# Designing a Minibinder for an Asp23/Gls24 Family Protein

A lone tyrosine in a loop stands out at this site, which also takes in helix and strand residues. The target is an Asp23/Gls24 family envelope stress response protein, and its partner is an 85-residue minibinder.

Target sequence: MPSNFSNEYGHIIINEEVIAQISGVTAMECYGVVGMAARNVKDGIVHLLKGESLTKGIAVRLNENKANIDFHVIVEYGTKISAVADNLMSTVKYKVKDALGIEVESIRIFIEGVRVDKE

Starting binder: GLYEDGILRIVYPDGRVYELPNEPGITEDDIARVFVAFQEVAERPTIEYVSEPRQLIITDILNNKRYRIIFYLDEGRFTVEELPN

In silico complex, binder last:
Amino acid sequence: MPSNFSNEYGHIIINEEVIAQISGVTAMECYGVVGMAARNVKDGIVHLLKGESLTKGIAVRLNENKANIDFHVIVEYGTKISAVADNLMSTVKYKVKDALGIEVESIRIFIEGVRVDKE
Amino acid sequence: GLYEDGILRIVYPDGRVYELPNEPGITEDDIARVFVAFQEVAERPTIEYVSEPRQLIITDILNNKRYRIIFYLDEGRFTVEELPN
């Protein structure tokens, strides 16, 4: 298949990382999403990711020009979780297809925490 | 357990109880309340949201239990199913 894939590390690795970057920026623009989350493997404590570290909360797998994306997020308390998740899924699918021509096959959303207004 | 006599019951460590009767009137706000309740009672739970059908999949690692709660908002009802690990 002489298509979108390069055999060496550059093409495939770049596509996955670029997908994660677009996905992360897109997710941060979605109402109700506080940020990406990272869970420490040793103690299981969840950390909010912002800025340049967004992709640490996003796993992307490419299979035959289709992407499967896992989001680990913290959401805002009081938002409708289904509405947040549905909007995130549809917006990411659109942005990835529009920017890169890649179909998103699946999106899984793991809500690692909820930010409660402490102020 | 968790779902008996048509009522979802989540017992907090301090003894408070969140109850959600499976009666007409279930809304998206109830999904958020169920989510928050599980966040508070499970130790570091993994909670997955699935849009079709609308559901929460809760993994309670401490007790080695997994649950699926499906919300039928057009009917104002829900179901609770324990999943195999």

All structures and binding effects here are computed, and none has been tested by experiment. Every mutation is made in the binder, on the current lead: the best design so far.

## 1. Glu28→Ile and Phe35→Met

The starting binder has no reliable placement on the target, so its contacts are unknown. What happens when helix 1 takes Glu28→Ile and Phe35→Met?

Result: The design ranks lower. It too lacks a dependable placement, so contacts offer no explanation.

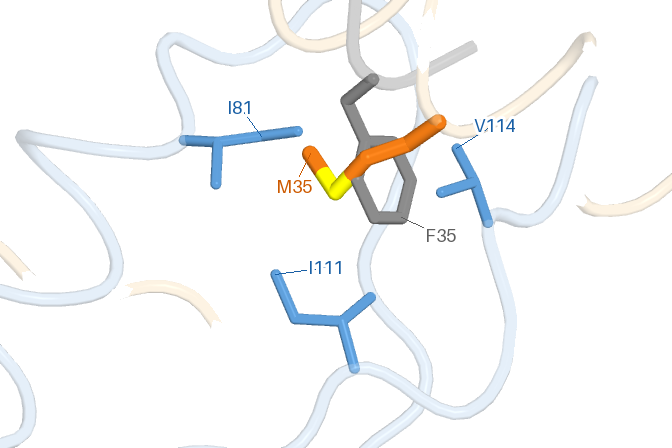
Phe35→Met near target Ile81, Ile111 and Val114, with the old side chain gray, the new one orange and target residues blue. Each close-up shows one of several predicted models, with close polar atoms joined by dashes; some don't hold up in repeat predictions, and the text doesn't count them.

## 2. Tyr49→Ser

What does Tyr49→Ser do by removing an aromatic ring from the binder's strand 3?

Result: Predicted affinity decreases. With neither version docked convincingly, the cause stays open.

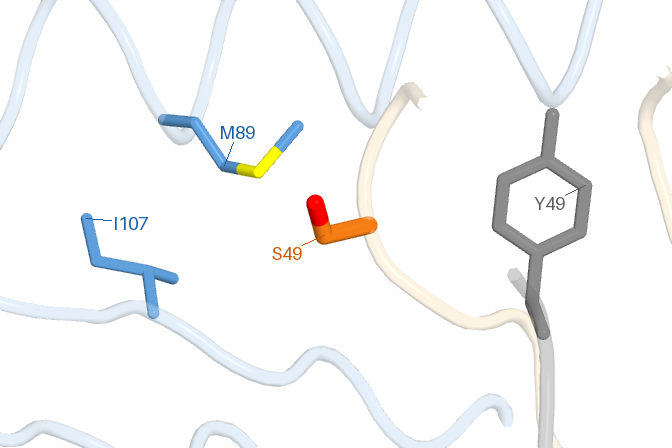
Tyr49→Ser near target Met89 and Ile107, with the old binder overlaid on the new pose.

## 3. Phe35→Tyr and Glu48→Trp

Phe35→Tyr adds a hydroxyl to helix 1, and Glu48→Trp puts a large ring on strand 3. How does the pair fare?

Result: It is predicted to bind more weakly, and its position remains uncertain.

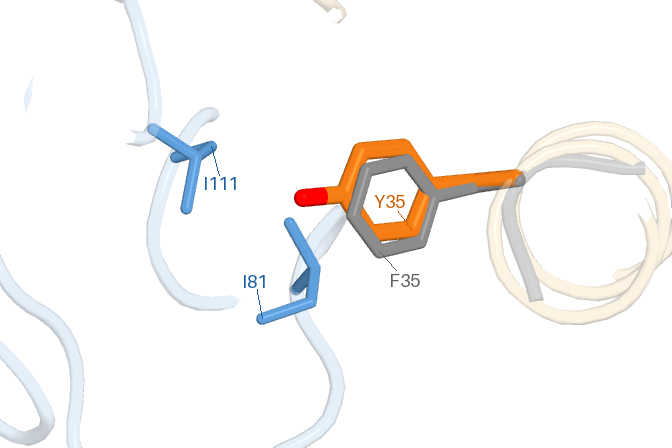
Phe35→Tyr near target Ile81 and Ile111, with the old binder overlaid on the new pose.

## 4. Phe35→Trp

What about enlarging the helix 1 ring alone, with Phe35→Trp?

Result: The ranking is essentially unchanged, and no clear binding mode emerges. The starting binder remains the current lead.

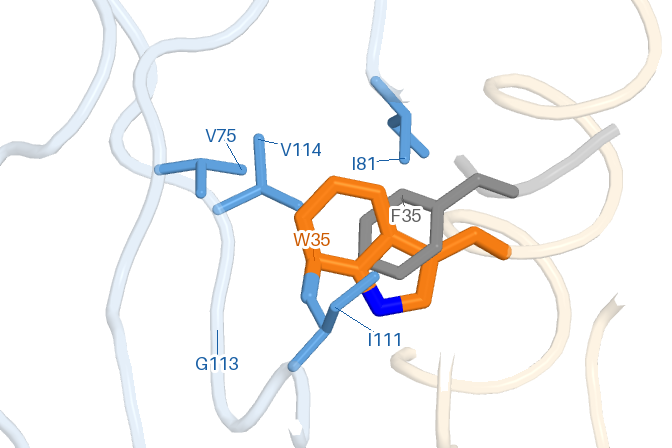
Phe35→Trp among target Val75, Ile81, Ile111 and Val114.

## 5. Phe38→Leu, Arg44→Asn and Asn64→Gly

What follows from three smaller residues, Phe38→Leu in helix 1 with Arg44→Asn and Asn64→Gly in loops?

Result: Predicted affinity increases greatly, and this becomes the current lead. The binder now has a defined placement, with its Asn44 lying against target Arg39 and hydrogen-bonding to it. Binder Leu38 and Gly64 make no lasting target contact. Removing a positive charge near a target arginine may relieve repulsion, but the credit cannot be divided among the three.

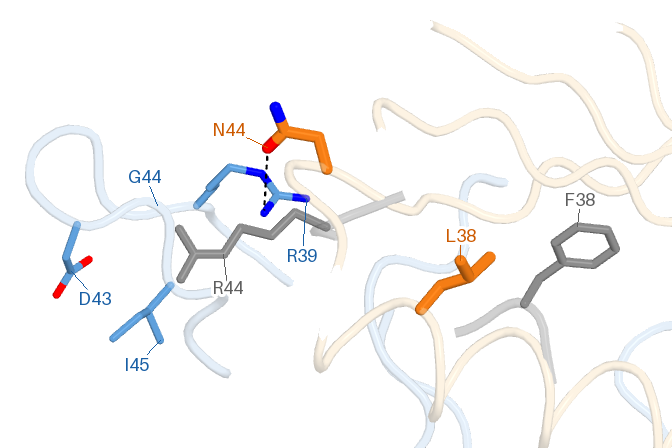
Arg44→Asn and Phe38→Leu with target Arg39, Asp43, Gly44 and Ile45.

## 6. Glu28→Thr, Ile47→Val and Leu56→Trp

Binder Glu28 rests against target Lys80 and Ser82, hydrogen-bonding to the Ser82 side chain and the backbone of Ile81 and Ser82. Binder Ile47, in strand 3, pairs backbones with target Ile111 and packs against it, while Leu56, in the binder's strand 4, touches target Ile81. What do Glu28→Thr, Ile47→Val and Leu56→Trp do together?

Result: The design ranks far lower and loses its defined placement. Three contact residues change size at once, so any could be responsible.

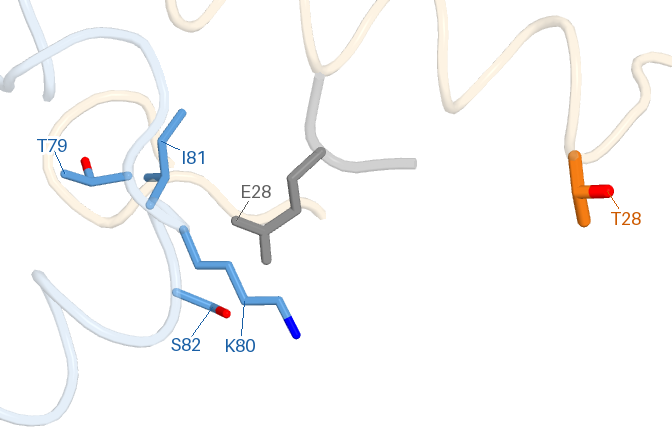
Glu28→Thr, overlaid on the earlier pose, near target Lys80, Ile81 and Ser82.

## 7. Val34→Ala and Glu40→Lys

Neither Val34 nor Glu40 in the binder's helix 1 consistently touches the target. What should we expect of Val34→Ala and Glu40→Lys?

Result: The design is predicted to bind more tightly and becomes the current lead. The new residues also stay out of steady contact, but binder Asp29 gains a hydrogen bond to target Tyr77, and binder Val36 meets target Val114 and Val116. Perhaps the helix settles differently against the site.

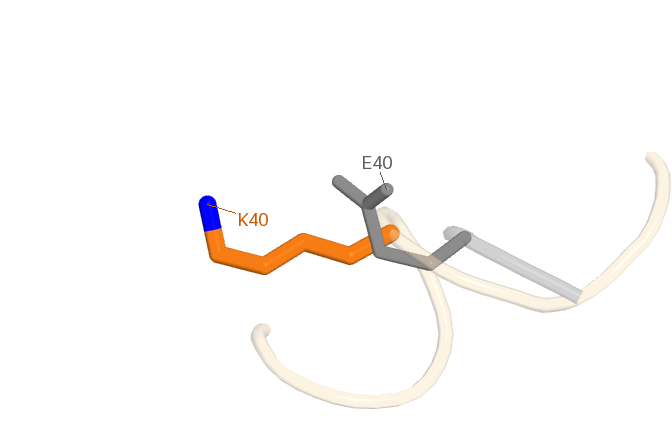
Glu40→Lys, with no target residue near enough to draw.

## 8. Glu48→Val and Leu56→Trp

Binder Glu48 lies against target Phe110, and binder Leu56 against target Ile81. How are Glu48→Val and Leu56→Trp received?

Result: Predicted affinity decreases sharply, and the docking becomes uncertain. Tryptophan may be too bulky here, though its effect is not isolated.

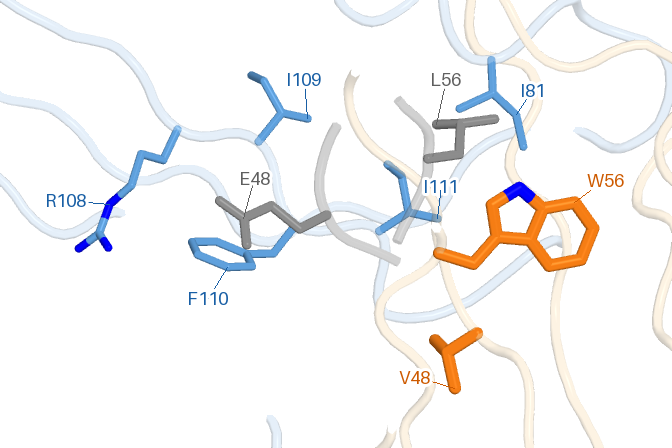
Glu48→Val and Leu56→Trp, overlaid on the earlier pose, with target Ile81, Arg108 and Phe110.

## 9. Asp29→Glu, Gln39→Lys and Ile47→Leu

Binder Asp29 hydrogen-bonds to target Tyr77, binder Gln39 to the backbone of target Val114, and binder Ile47 to that of target Ile111. Where do Asp29→Glu, Gln39→Lys and Ile47→Leu take us?

Result: The design is far inferior by the score, with no trustworthy placement. Altered hydrogen-bond reach, added charge or different branching could each contribute.

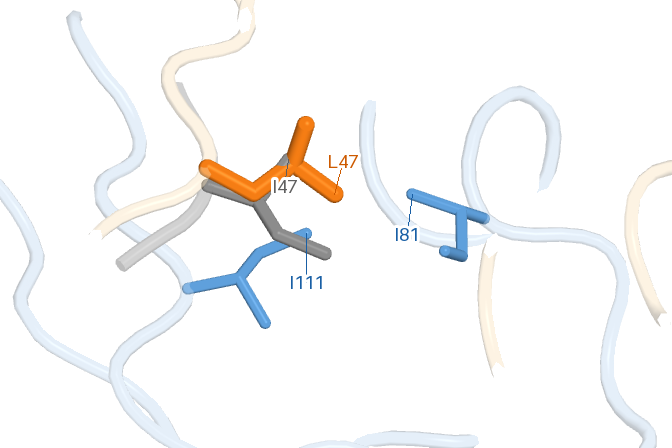
Ile47→Leu beside target Ile81 and Ile111.

## 10. Ile47→Leu, Glu48→Asp and Leu73→Phe

Binder Ile47 and Glu48 sit on target Ile111 and Phe110 respectively, while Leu73, in a binder loop, grazes target Ser82. What comes of Ile47→Leu, Glu48→Asp and Leu73→Phe?

Result: Together they are predicted to destabilize the complex greatly, leaving its arrangement unclear. The strand may need particular shapes as well as similar chemistry, but no mutation can be singled out.

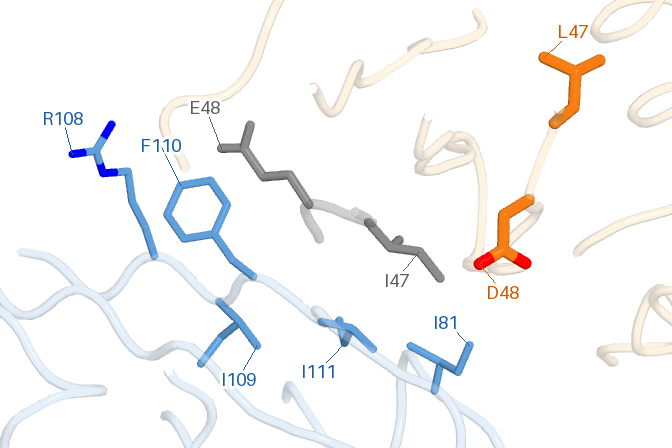
Ile47→Leu and Glu48→Asp, overlaid on the earlier pose, near target Arg108, Phe110 and Ile111.

## 11. Glu28→Asp and Thr46→Ser

Binder Glu28 bonds to target Ile81 and Ser82, and Thr46, in the binder's strand 3, hydrogen-bonds to target Glu112 and the Ile111 backbone. What if Glu28→Asp and Thr46→Ser each remove one carbon?

Result: The design is predicted to bind much more weakly and cannot be placed reliably. Glutamate appears to cap a target helix, accepting hydrogen bonds from exposed backbone NH groups, and aspartate may fall short. Serine also favors strands less than threonine does.

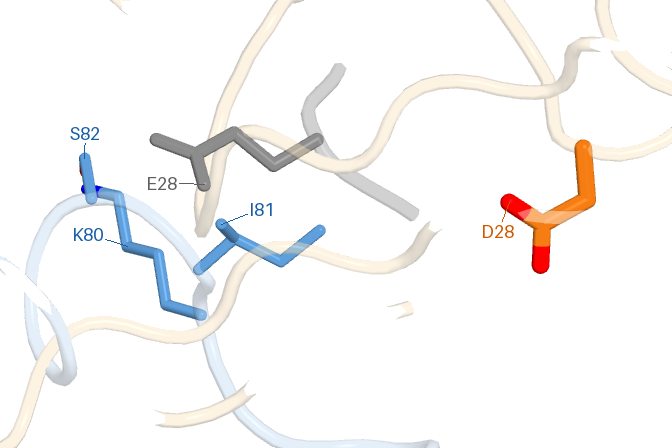
Glu28→Asp, overlaid on the earlier pose, near target Lys80, Ile81 and Ser82.

## 12. Arg33→Phe, Ile47→Ser and Arg54→Ile

Binder Arg33, in helix 1, leans on target Tyr77, and binder Ile47 on target Ile111. Arg54, in a binder loop, hydrogen-bonds to target Ser82 near the like-charged Lys80. How do Arg33→Phe, Ile47→Ser and Arg54→Ile compare?

Result: This combination ranks far lower, without a settled binding mode. Lost hydrophobic packing and a lost hydrogen bond are both plausible causes.

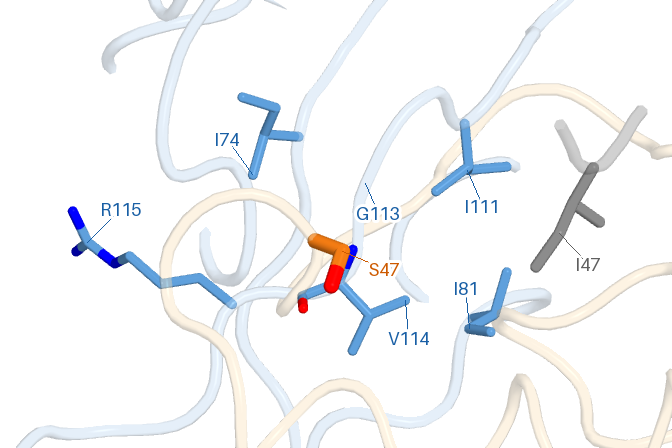
Ile47→Ser, overlaid on the earlier pose, among target Ile81, Ile111 and Val114.

## 13. Ile47→Val

Binder Ile47 engages target Ile111 through both backbone and side chain. What does Ile47→Val do alone?

Result: Predicted affinity decreases steeply. Valine keeps both interactions, binder Phe35 reaches target Ile111, and binder Arg54 gains a salt bridge to target Asp86, while binder Thr46 loses its bond to target Glu112. These contacts do not readily explain so large a drop; valine may fill the space less completely.

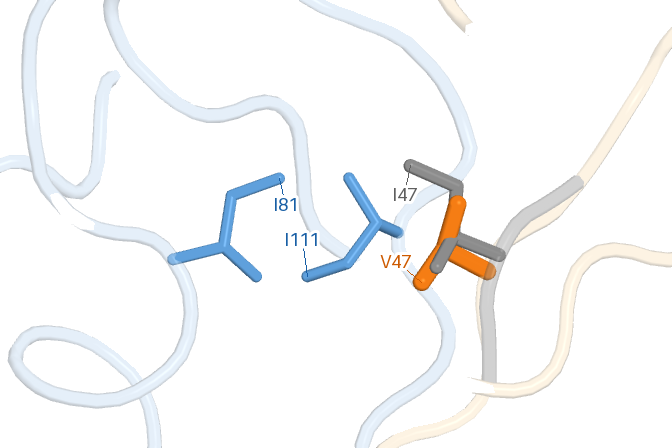
Ile47→Val beside target Ile81 and Ile111.

## 14. Glu48→Val

With binder Glu48 resting on target Phe110, how does Glu48→Val perform by itself?

Result: It is far inferior by the score, and its placement is doubtful. Although valine generally suits strands, this position may need glutamate's length or charge. Design 8 could therefore have fallen without its tryptophan.

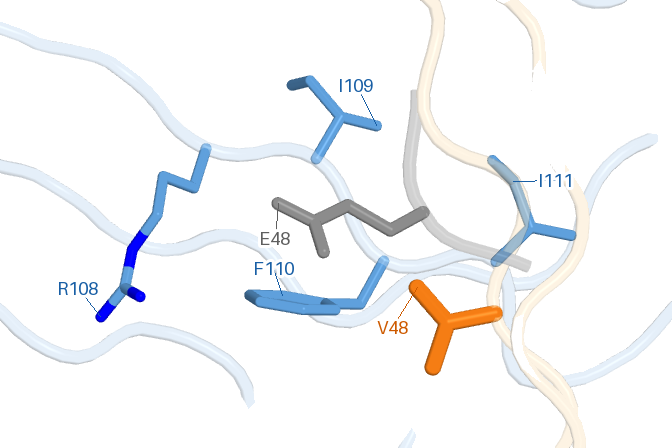
Glu48→Val, overlaid on the earlier pose, near target Arg108 and Phe110.

## 15. Asn44→His

Binder Asn44 hydrogen-bonds to target Arg39 and touches both it and target Gly44. What is the effect of Asn44→His?

Result: The design is predicted to bind far more weakly, with no dependable docking. The larger ring may not fit where the compact amide does.

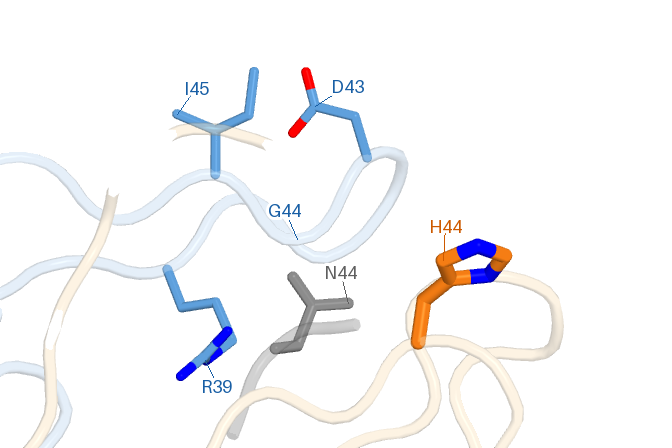
Asn44→His, overlaid on the earlier pose, near target Arg39 and Gly44.

## 16. Asp60→Leu

Asp60, in the binder's strand 4, has no persistent target contact. What does Asp60→Leu bring?

Result: The design ranks higher and becomes the current lead. Leu60 has no steady target partner either, but binder Glu48 gains a salt bridge to target Arg108, while binder Asn44 loses touch with target Gly44. The benefit is probably indirect, as leucine suits a strand better than aspartate.

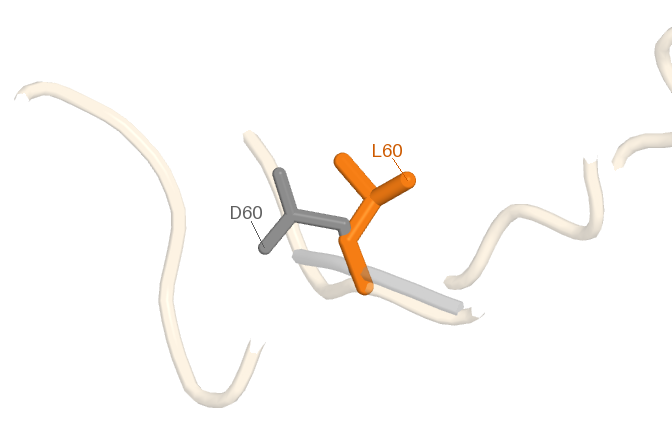
Asp60→Leu, with no target residue near enough to draw.

## 17. Phe35→Asn

Binder Phe35 now covers target Glu112, Gly113 and Val114. What happens with the polar replacement Phe35→Asn?

Result: The mutation is predicted to destabilize the complex severely. Asn35 makes no lasting target contact, and although binder Ser51 reaches target Met89, binder Asp29, Ala32 and Arg33 each lose an interaction with target Tyr77. The ring likely seats the helix by filling the room that glycine leaves.

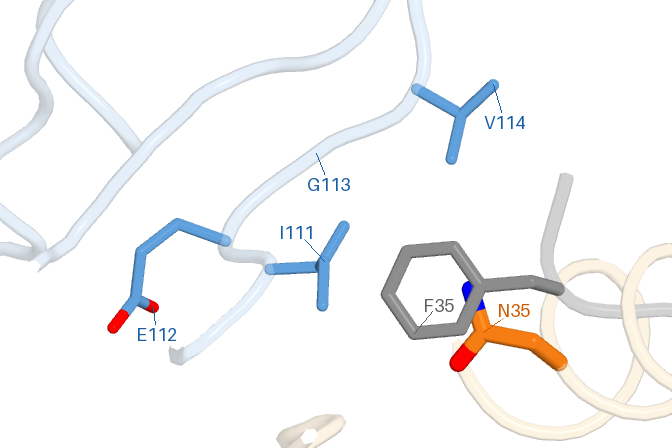
Phe35→Asn beside target Glu112, Gly113 and Val114.

## 18. Val36→Pro and Glu48→Val

Binder Val36 touches target Val114 and Val116; binder Glu48 forms a salt bridge with target Arg108 and lies on Phe110. How do Val36→Pro and Glu48→Val fare?

Result: The pair ranks far lower. Binder Val48 still meets target Phe110 but cannot form the salt bridge, Pro36 drops out of steady contact, and the same Tyr77 interactions vanish as in design 17. Proline may distort helix 1, though Glu48→Val was already costly alone.

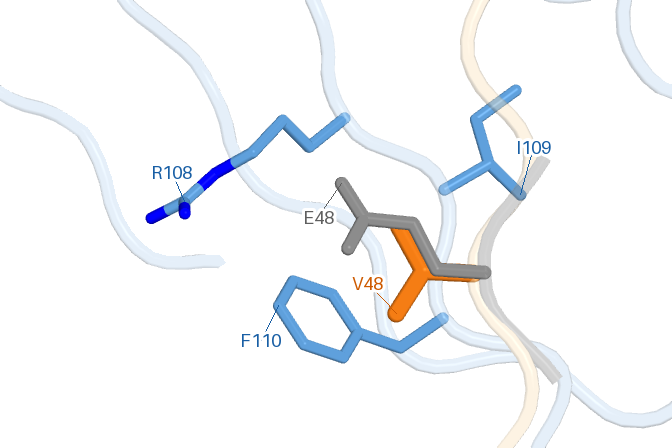
Glu48→Val beside target Arg108, Ile109 and Phe110.

## 19. Phe35→Val

What if Phe35→Val puts a small hydrophobic side chain where the ring spans target Glu112, Gly113 and Val114?

Result: Predicted affinity decreases greatly. Of those three, valine reaches only Val114. Binder Val36 and Ser51 gain packing with target Tyr77 and Met89 respectively, but binder Asp29, Asn44 and Thr46 lose interactions with target Tyr77, Arg39 and Glu112, in that order. Position 35 seems to need breadth as well as hydrophobicity.

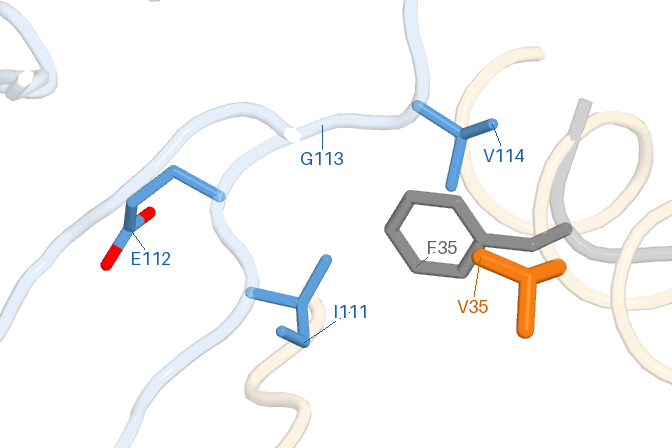
Phe35→Val beside target Glu112, Gly113 and Val114.

## What this target wants from a binder

Design 16 is the best overall and ranks far higher than the start, with a confidently modeled interface. It carries Val34→Ala, Phe38→Leu, Glu40→Lys, Arg44→Asn, Asp60→Leu and Asn64→Gly.

Final binder: GLYEDGILRIVYPDGRVYELPNEPGITEDDIARAFVALQKVAENPTIEYVSEPRQLIITLILNGKRYRIIFYLDEGRFTVEELPN

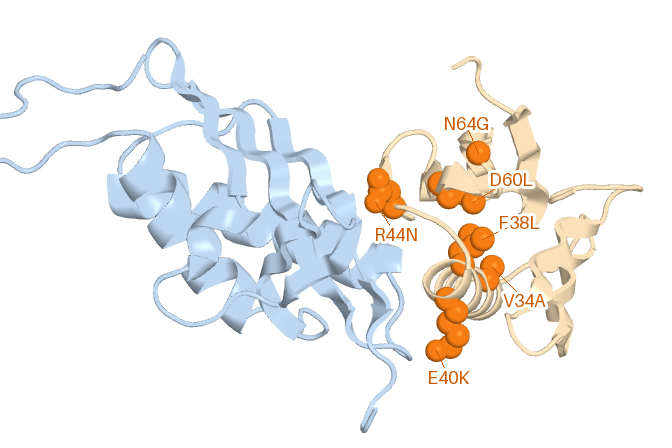
The final complex, with the target pale blue, the binder pale orange and side chains that differ from the start as orange spheres.

The predictions favor a binder strand paired with the backbone of target Ile109 and Ile111. It carries isoleucine at 47 for packing, glutamate at 48 for target Arg108 and Phe110, and threonine at 46 for hydrogen bonds to target Arg39 and Glu112. Binder Tyr49 spreads across target Ser82, Ala85, Asp86 and Met89.

On the binder's helix 1, they favor a broad aromatic side chain at 35 and hydrophobic Val36 beside target Val114. Binder Glu28 reaches the target backbone at Ile81 and Ser82, and binder Asp29, Ala32 and Arg33 gather around target Tyr77. Of these helix positions, only 35 is varied alone. At binder loop position 44, a small neutral amide suits target Arg39.

The predictions argue against shrinking binder residues 35 and 47, putting valine at 48 or placing histidine at 44. They favor preserving these contacts and exploring positions outside the interface, where changes may help the binder sit better.